# Editing a minibinder against a DUF2835 protein

The target is a DUF2835 domain-containing protein from Gammaproteobacteria. Its binding site combines helices, strands and loops, with aromatic and aliphatic side chains lying among polar and charged ones.

Target sequence: MNEIIVDLRISSDEYLKLYQGVARVVSVRARDGRRVQFPASILQPWVSREGIRGCFRIRFNDAGKLQDIQRLG

Starting minibinder, 78 residues: GKKYPPYMSESAEMYDRIADQYLAEARTKREMLEAFRAYRKYLLENGADKDKDGRIAINFATAMIERLEELIEKEANQ

Here is the predicted structure of the unmutated complex.
Amino acid sequence: MNEIIVDLRISSDEYLKLYQGVARVVSVRARDGRRVQFPASILQPWVSREGIRGCFRIRFNDAGKLQDIQRLG
Amino acid sequence: GKKYPPYMSESAEMYDRIADQYLAEARTKREMLEAFRAYRKYLLENGADKDKDGRIAINFATAMIERLEELIEKEANQ
């Protein structure tokens, strides 16, 4: 099991644009420099009218599949 | 279709699929607003507020409706 830390600051306008697209995927760079992609829908618990802001821990398996995401702050 | 992480609950996956159905053909801000309104109305009518994942979905839809209303209002007042 692997994990990375990402800092997210996604404006509400950026988040809405994801729902205009087919893929609806967030792509960000983690603190350790790795590029991470995951479905925007897993961020729904933290969405507000201002978008998404926070530090998140993402866990993924050895095949690179997302296992869990949790807000740290 | 979307890929779901292995740790999303079955109910969260259900709500996401329903949202996707409402948003499938929405392209403009006005169309998206109406889709989110219909989705939120569906959730409330079906008692989603009694379920943790349903409350998350309702709050998400509410946030999107509020932002879309703001953006549309700004465009109308320019």

Every structure and binding outcome here comes from computation rather than measurement. Each variant is built from, and compared with, the best design so far, called the incumbent.

## The N-terminal loop and the helical face

Q: Do Y7A and M64N make the binder–target association less stable?

A: Yes, predicted stability falls sharply. In the incumbent, the binder's loop residue Y7 rests on target Q67 and D68, and M64 in helix 3 meets target Y15 and L16. The variant cannot be placed reliably. Both edits remove nonpolar surface, so either could be responsible.

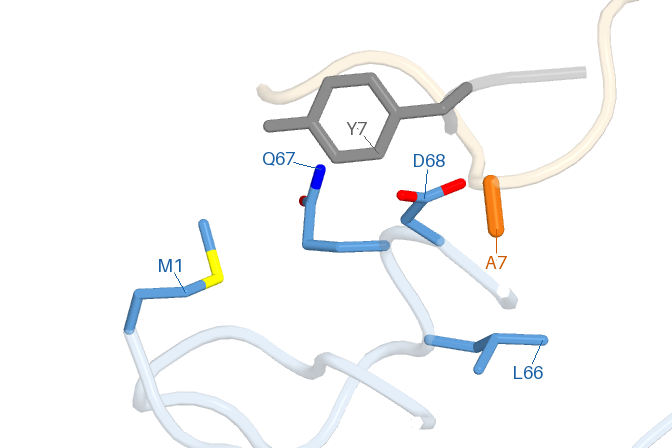
Y7A near target L66, Q67 and D68, with the old side chain gray, the new one orange and target residues blue. Each close-up shows one of several predicted models, with close polar atoms joined by dashes; the discussion ignores those that don't recur across predictions.

Q: Pick the word for the L23F variant's binding: stronger or weaker?

A: Neither; it is predicted to be about equal, so the incumbent stays. Both side chains reach target Y19 from helix 1. Binder A63 and E66 gain contact with target R49, while binder M32 loses target L16, changes that may offset each other.

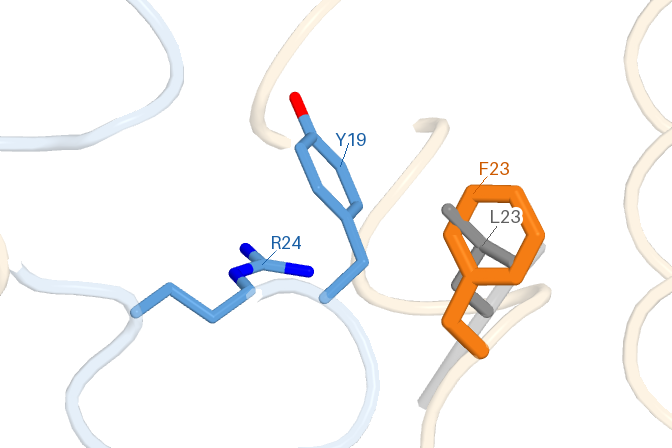
L23F beside target Y19 and R24.

Q: How do I56Q and A63N affect the thermodynamic favourability of binding?

A: It goes down in the prediction. On helix 3, I56 lies against target Q44 and P45, and A63 against target S48. No dependable arrangement emerges with the replacements. Polar amides may be costly to bury here, though their separate effects are unknown.

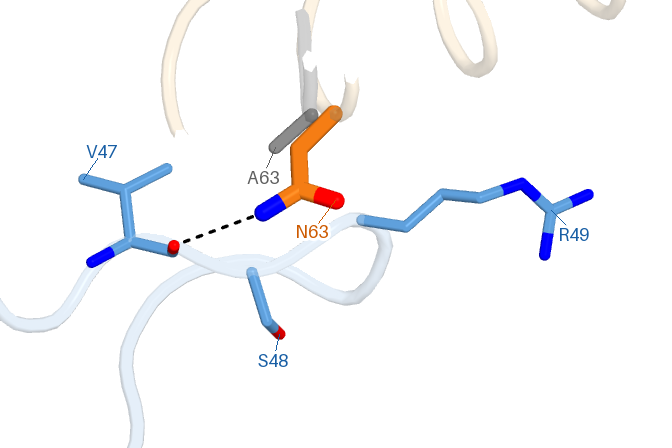
A63N near target V47, S48 and R49.

Q: How does the F60Y variant compare with the incumbent in affinity?

A: Its predicted affinity falls far short. Binder F60, on helix 3, nestles among target Y15, Y19, Q44 and V47, whereas the tyrosine variant has no convincing placement. Tyrosine adds only a hydroxyl, which suggests that the ring's tip lacks either room or a hydrogen-bond partner.

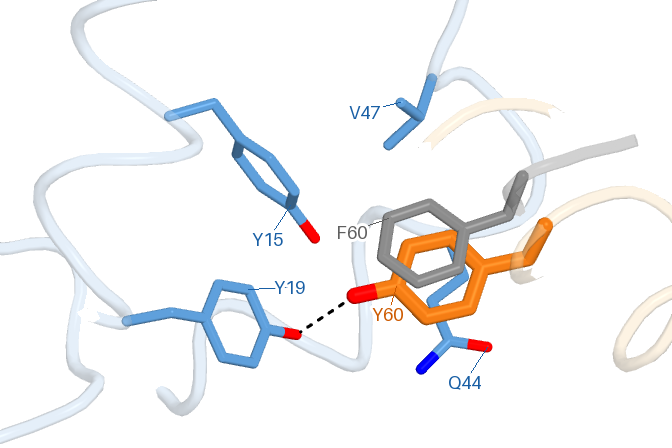
F60Y among target Y15, Y19, Q44 and V47.

Q: Do Y7V and F60R make the association less stable?

A: Yes, it is predicted to be much less stable. The binder gives up the ring against target Q67 and D68 and the ring beside target Y15 and Y19, and its position becomes uncertain. Burying arginine's charge is a plausible penalty, but Y7V may contribute.

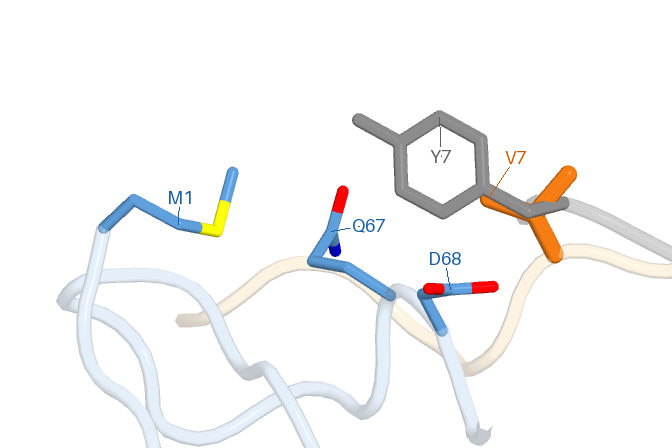
Y7V near target Q67 and D68, with the variant laid onto the earlier design's pose.

## The far end of helix 3 and the loop

Q: Is binding stronger or weaker with R67I?

A: Stronger, as modelled, and this variant becomes the incumbent. On helix 3, R67 hydrogen-bonds to target S12, touches L16 and forms a salt bridge with D13. Isoleucine instead packs against target S12 and R49, and binder A63 gains target V47, although some contacts elsewhere disappear. A compact, neutral side chain may suit the neighbourhood of the positively charged R49.

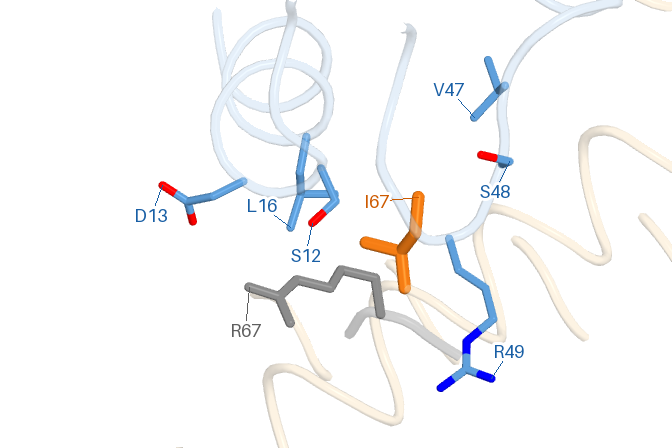
R67I near target S12, D13, L16 and R49.

Q: What do Y7H and I67L do to the favourability of binding?

A: Computed favourability drops. Binder Y7 spans target L66 through I69, while histidine reaches only L66 and Q67. Leucine at binder position 67 keeps target S12 but loses R49. Packing thins at both sites, so neither edit can take the blame alone.

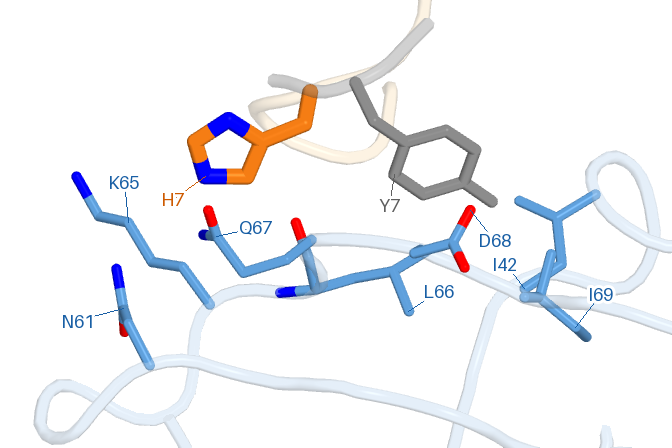
Y7H alongside target L66, Q67, D68 and I69.

Q: Could you tell me how the I67K variant's affinity compares with the incumbent's?

A: It is predicted to fall well below it. Isoleucine's fit against target S12 and R49 gives way to an unreliable model. Lysine may be repelled by R49, although the starting arginine is accommodated, so charge alone is an incomplete explanation.

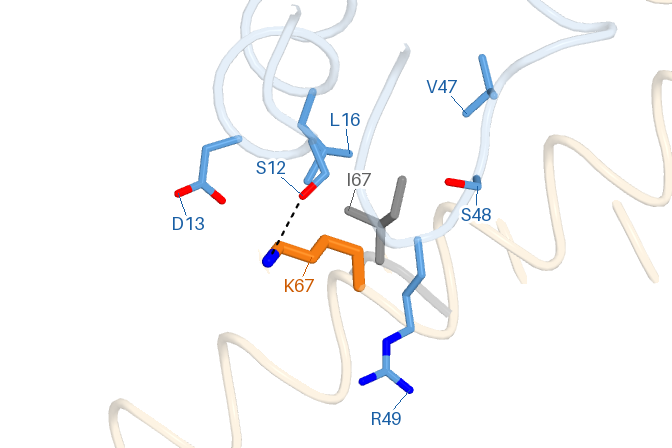
I67K near target S12, D13 and R49.

Q: Do M8L and E70D destabilise the association?

A: No, predicted stability rises greatly, and both edits are carried forward. In the loop, M8 has no steady partner, whereas leucine meets target L66. On helix 3, E70 only grazes target R49, while the shorter aspartate forms a salt bridge with it. The binder also shifts, bringing its Y4 onto target F60 and its P6 onto target P39, with a backbone hydrogen bond to target S41. Either edit, or both, could drive the gain.

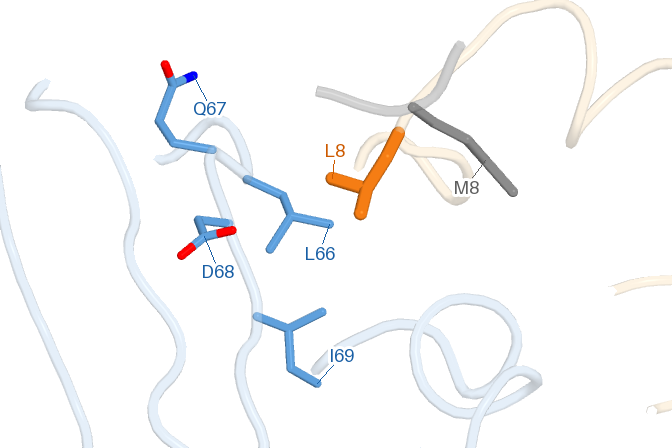
M8L near target L66, Q67, D68 and I69.

## The aromatic patch and its flanks

Q: Which word fits binding with L23F on this incumbent: stronger or weaker?

A: Weaker, by a large predicted margin. Position 23 still touches target Y19. Despite some new contacts elsewhere, binder M32 loses target Y19, and binder Y4 and Y7 lose target F60 and S41, respectively. The same edit is neutral in the starting design, so the shifted binder may accommodate the ring less easily.

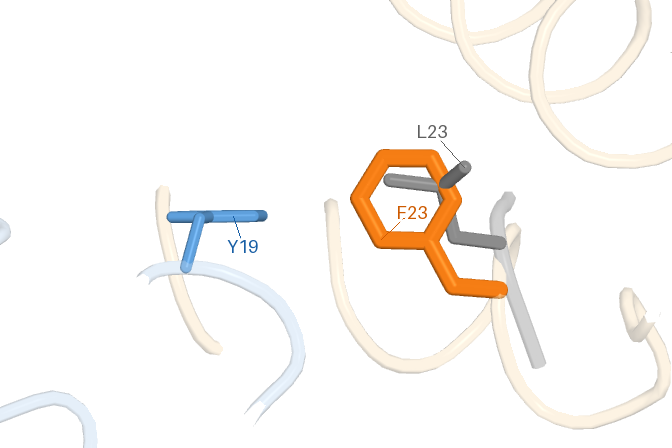
L23F against target Y19.

Q: How is thermodynamic favourability affected by I56M and L71V?

A: It goes down steeply in the model. Methionine keeps I56's contact with target P45. Further along helix 3, L71 rests on target D13, while the shorter valine merely brushes target L16. The binder moves and its loop loses target S41 and F60, which may explain the decline without singling out an edit.

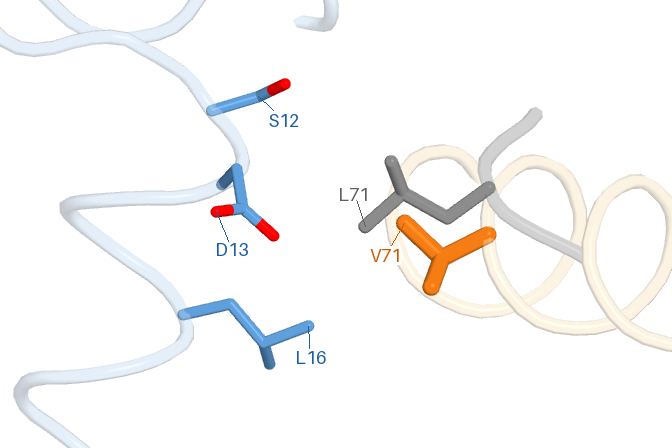
L71V near target S12, D13 and L16.

Q: Where does the variant with Y4V and D70Q stand against the incumbent in affinity?

A: It matches closely in the prediction and is not adopted. Binder position 4 trades target Q37 and F60 for K65. Glutamine replaces the salt bridge to target R49 with hydrogen bonds to that residue's backbone and to target S12, so neutral polar contacts may compensate.

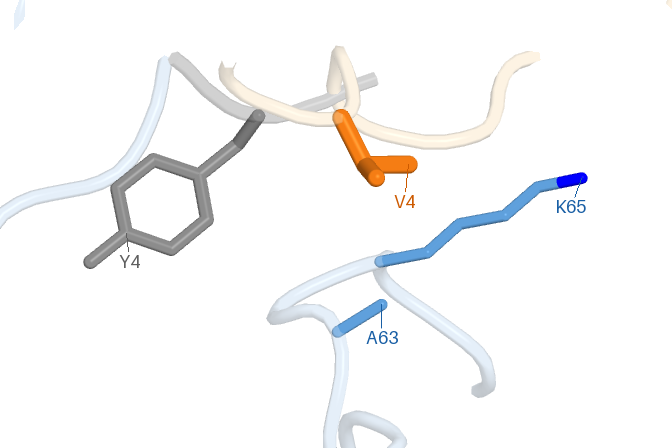
Y4V near target A63 and K65, with the old binder laid onto the new pose.

Q: Do L23M and F60W make the association less stable?

A: No, it is predicted to become more stable, and both edits join the incumbent. Methionine keeps leucine's contact with target Y19. Tryptophan retains packing on target Y19, Q44 and V47 and now hydrogen-bonds to Y15. Its ring NH may offer a polar group where tyrosine's hydroxyl cannot, though L23M could share the credit.

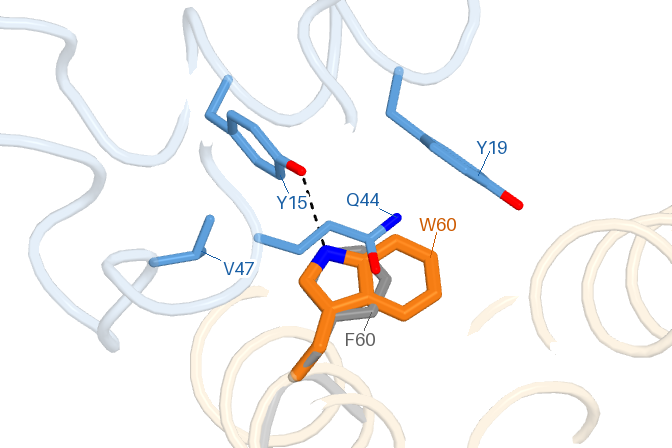
F60W among target Y15, Y19, Q44 and V47.

## Helix 2 and the edges of the interface

Q: Stronger or weaker: which describes binding with K29R and L68F?

A: Neither; modelled binding is about equal, and the incumbent stays. K29 on helix 2 and L68 on helix 3 both touch target L16. Phenylalanine keeps that contact, but arginine finds no steady partner. Binder I67 gains target L16, perhaps balancing packing lost by binder M23 and M32.

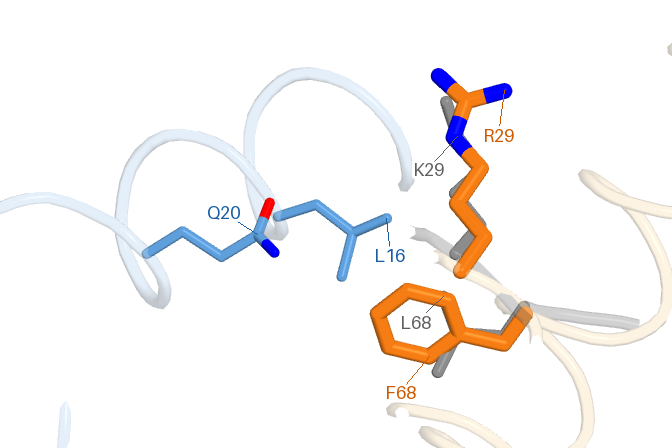
L68F and K29R near target L16 and Q20.

Q: How does the favourability of binding respond to P5H and F36V?

A: It falls a long way in the prediction. Binder P5 leans on target K65, while histidine makes a backbone-to-backbone hydrogen bond with target G64. On helix 2, F36 reaches target Y19, and valine has no lasting contact. Lost aromatic packing, a more flexible loop, or both could be responsible.

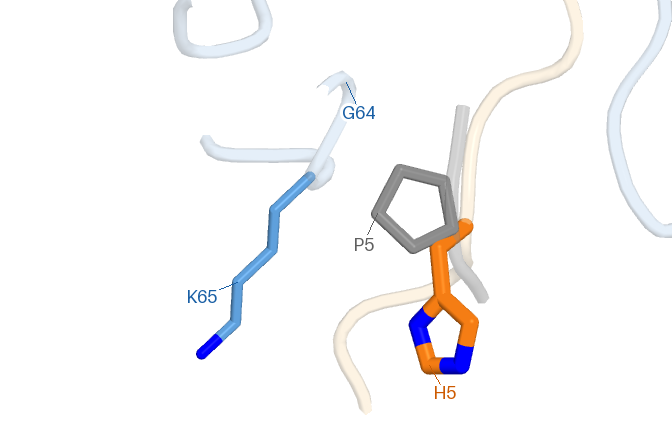
P5H beside target G64 and K65.

Q: How does affinity with E66K and I67Y compare with the incumbent's?

A: It is predicted to fall far short. Binder E66 touches target R49, and I67 fits against target S12, S48 and R49. The variant has no trustworthy placement. Lysine may repel R49 and tyrosine may crowd the site, but these effects are not separated.

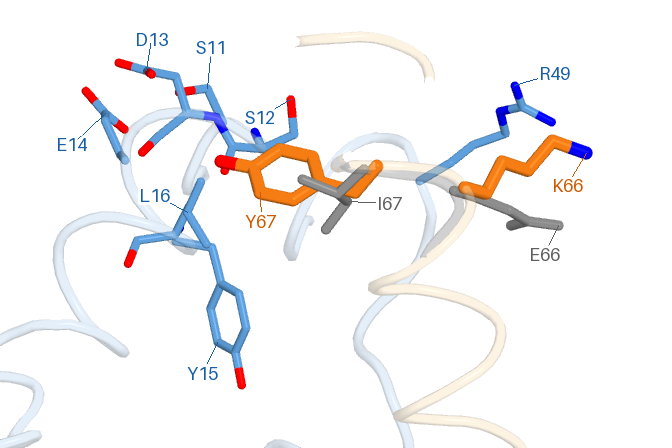
I67Y and E66K near target S12, D13 and R49, with the variant laid onto the earlier design's pose.

Q: Does Y7H alone make the association less stable?

A: No, computed stability is about the same, and the incumbent keeps Y7. Tyrosine now touches only target L66; with histidine, that contact fades and the binder shifts. This hints that I67L matters in the earlier pairing, although the loop sits differently there.

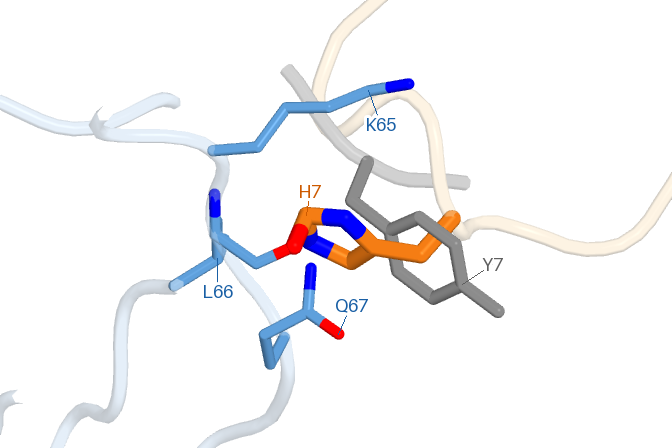
Y7H near target K65, L66 and Q67.

Q: Would you call binding with Y39F stronger or weaker?

A: Neither; the prediction is about level, so the edit is left behind. Neither ring at this helix 2 position makes steady contact with the target, which probably explains why removing the hydroxyl matters little.

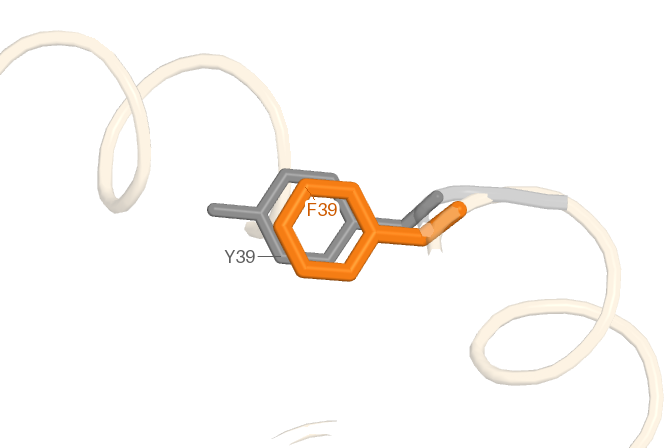
Y39F, with no target residue close enough to be drawn.

Q: What happens to thermodynamic favourability with K2P and I67M?

A: It is essentially unaffected in the model, and the incumbent stays. Proline loses K2's glancing contact with target Q37. Methionine keeps target S12 and R49 and exchanges S48 for Y15 as the binder shifts. Binder E66 also gains a salt bridge to target R49. A flexible nonpolar residue seems tolerable at 67, at least in this pairing.

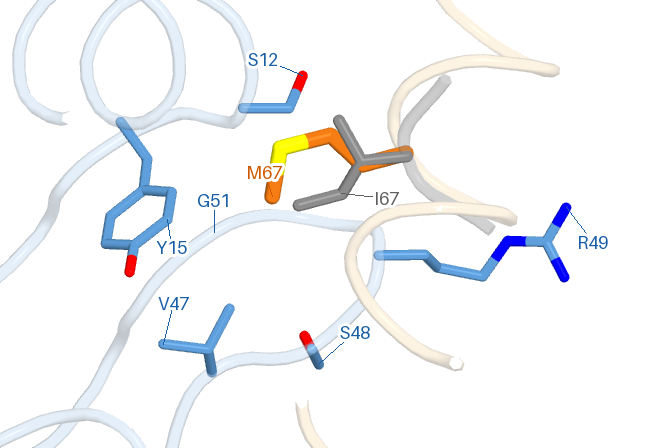
I67M near target S12, Y15, S48 and R49.

## What this target wants from a binder

The best design carries M8L, L23M, F60W, R67I and E70D. It has a confidently modelled interface and is predicted to bind far better than the start.

Final sequence: GKKYPPYLSESAEMYDRIADQYMAEARTKREMLEAFRAYRKYLLENGADKDKDGRIAINWATAMIEILEDLIEKEANQ

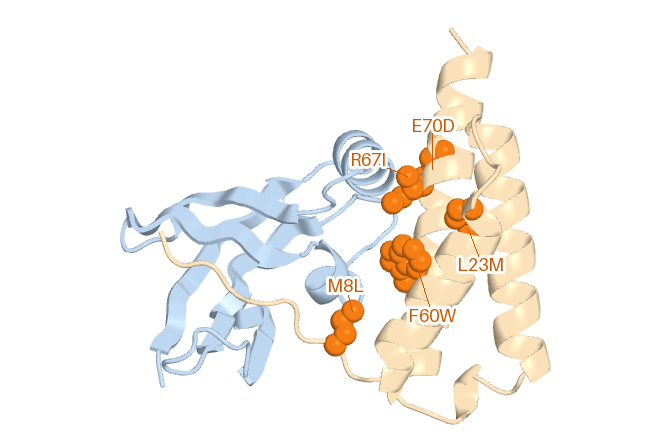
The whole final complex, with the target pale blue, the binder pale orange and side chains that differ from the start as orange spheres.

The predictions favour nonpolar cover over target Y15, L16 and Y19, supplied by binder M23, M32, F36, W60, M64 and L68. Position 60 suits phenylalanine or tryptophan, with tryptophan alongside M23 doing best. Nearby, nonpolar I56 and small A63 cover target Q44, P45, V47 and S48.

Around target S12 and R49, they favour isoleucine at binder position 67, with methionine a possible alternative, and a polar partner at 70, either aspartate or perhaps glutamine. The binder's loop adds packing through P5, P6 and Y7, although Y7 is replaceable by histidine in the final design. L8 arrives with a large predicted gain but is not among the final contacts.

The predictions argue against tyrosine at 60, lysine at 67 and, once the binder has shifted, phenylalanine at 23. With less certainty, because the edits come in pairs, they also discourage polar residues at 56, 63 and 64, positive charge at 60 or 66, leucine or tyrosine at 67, and smaller side chains at 36 or 71.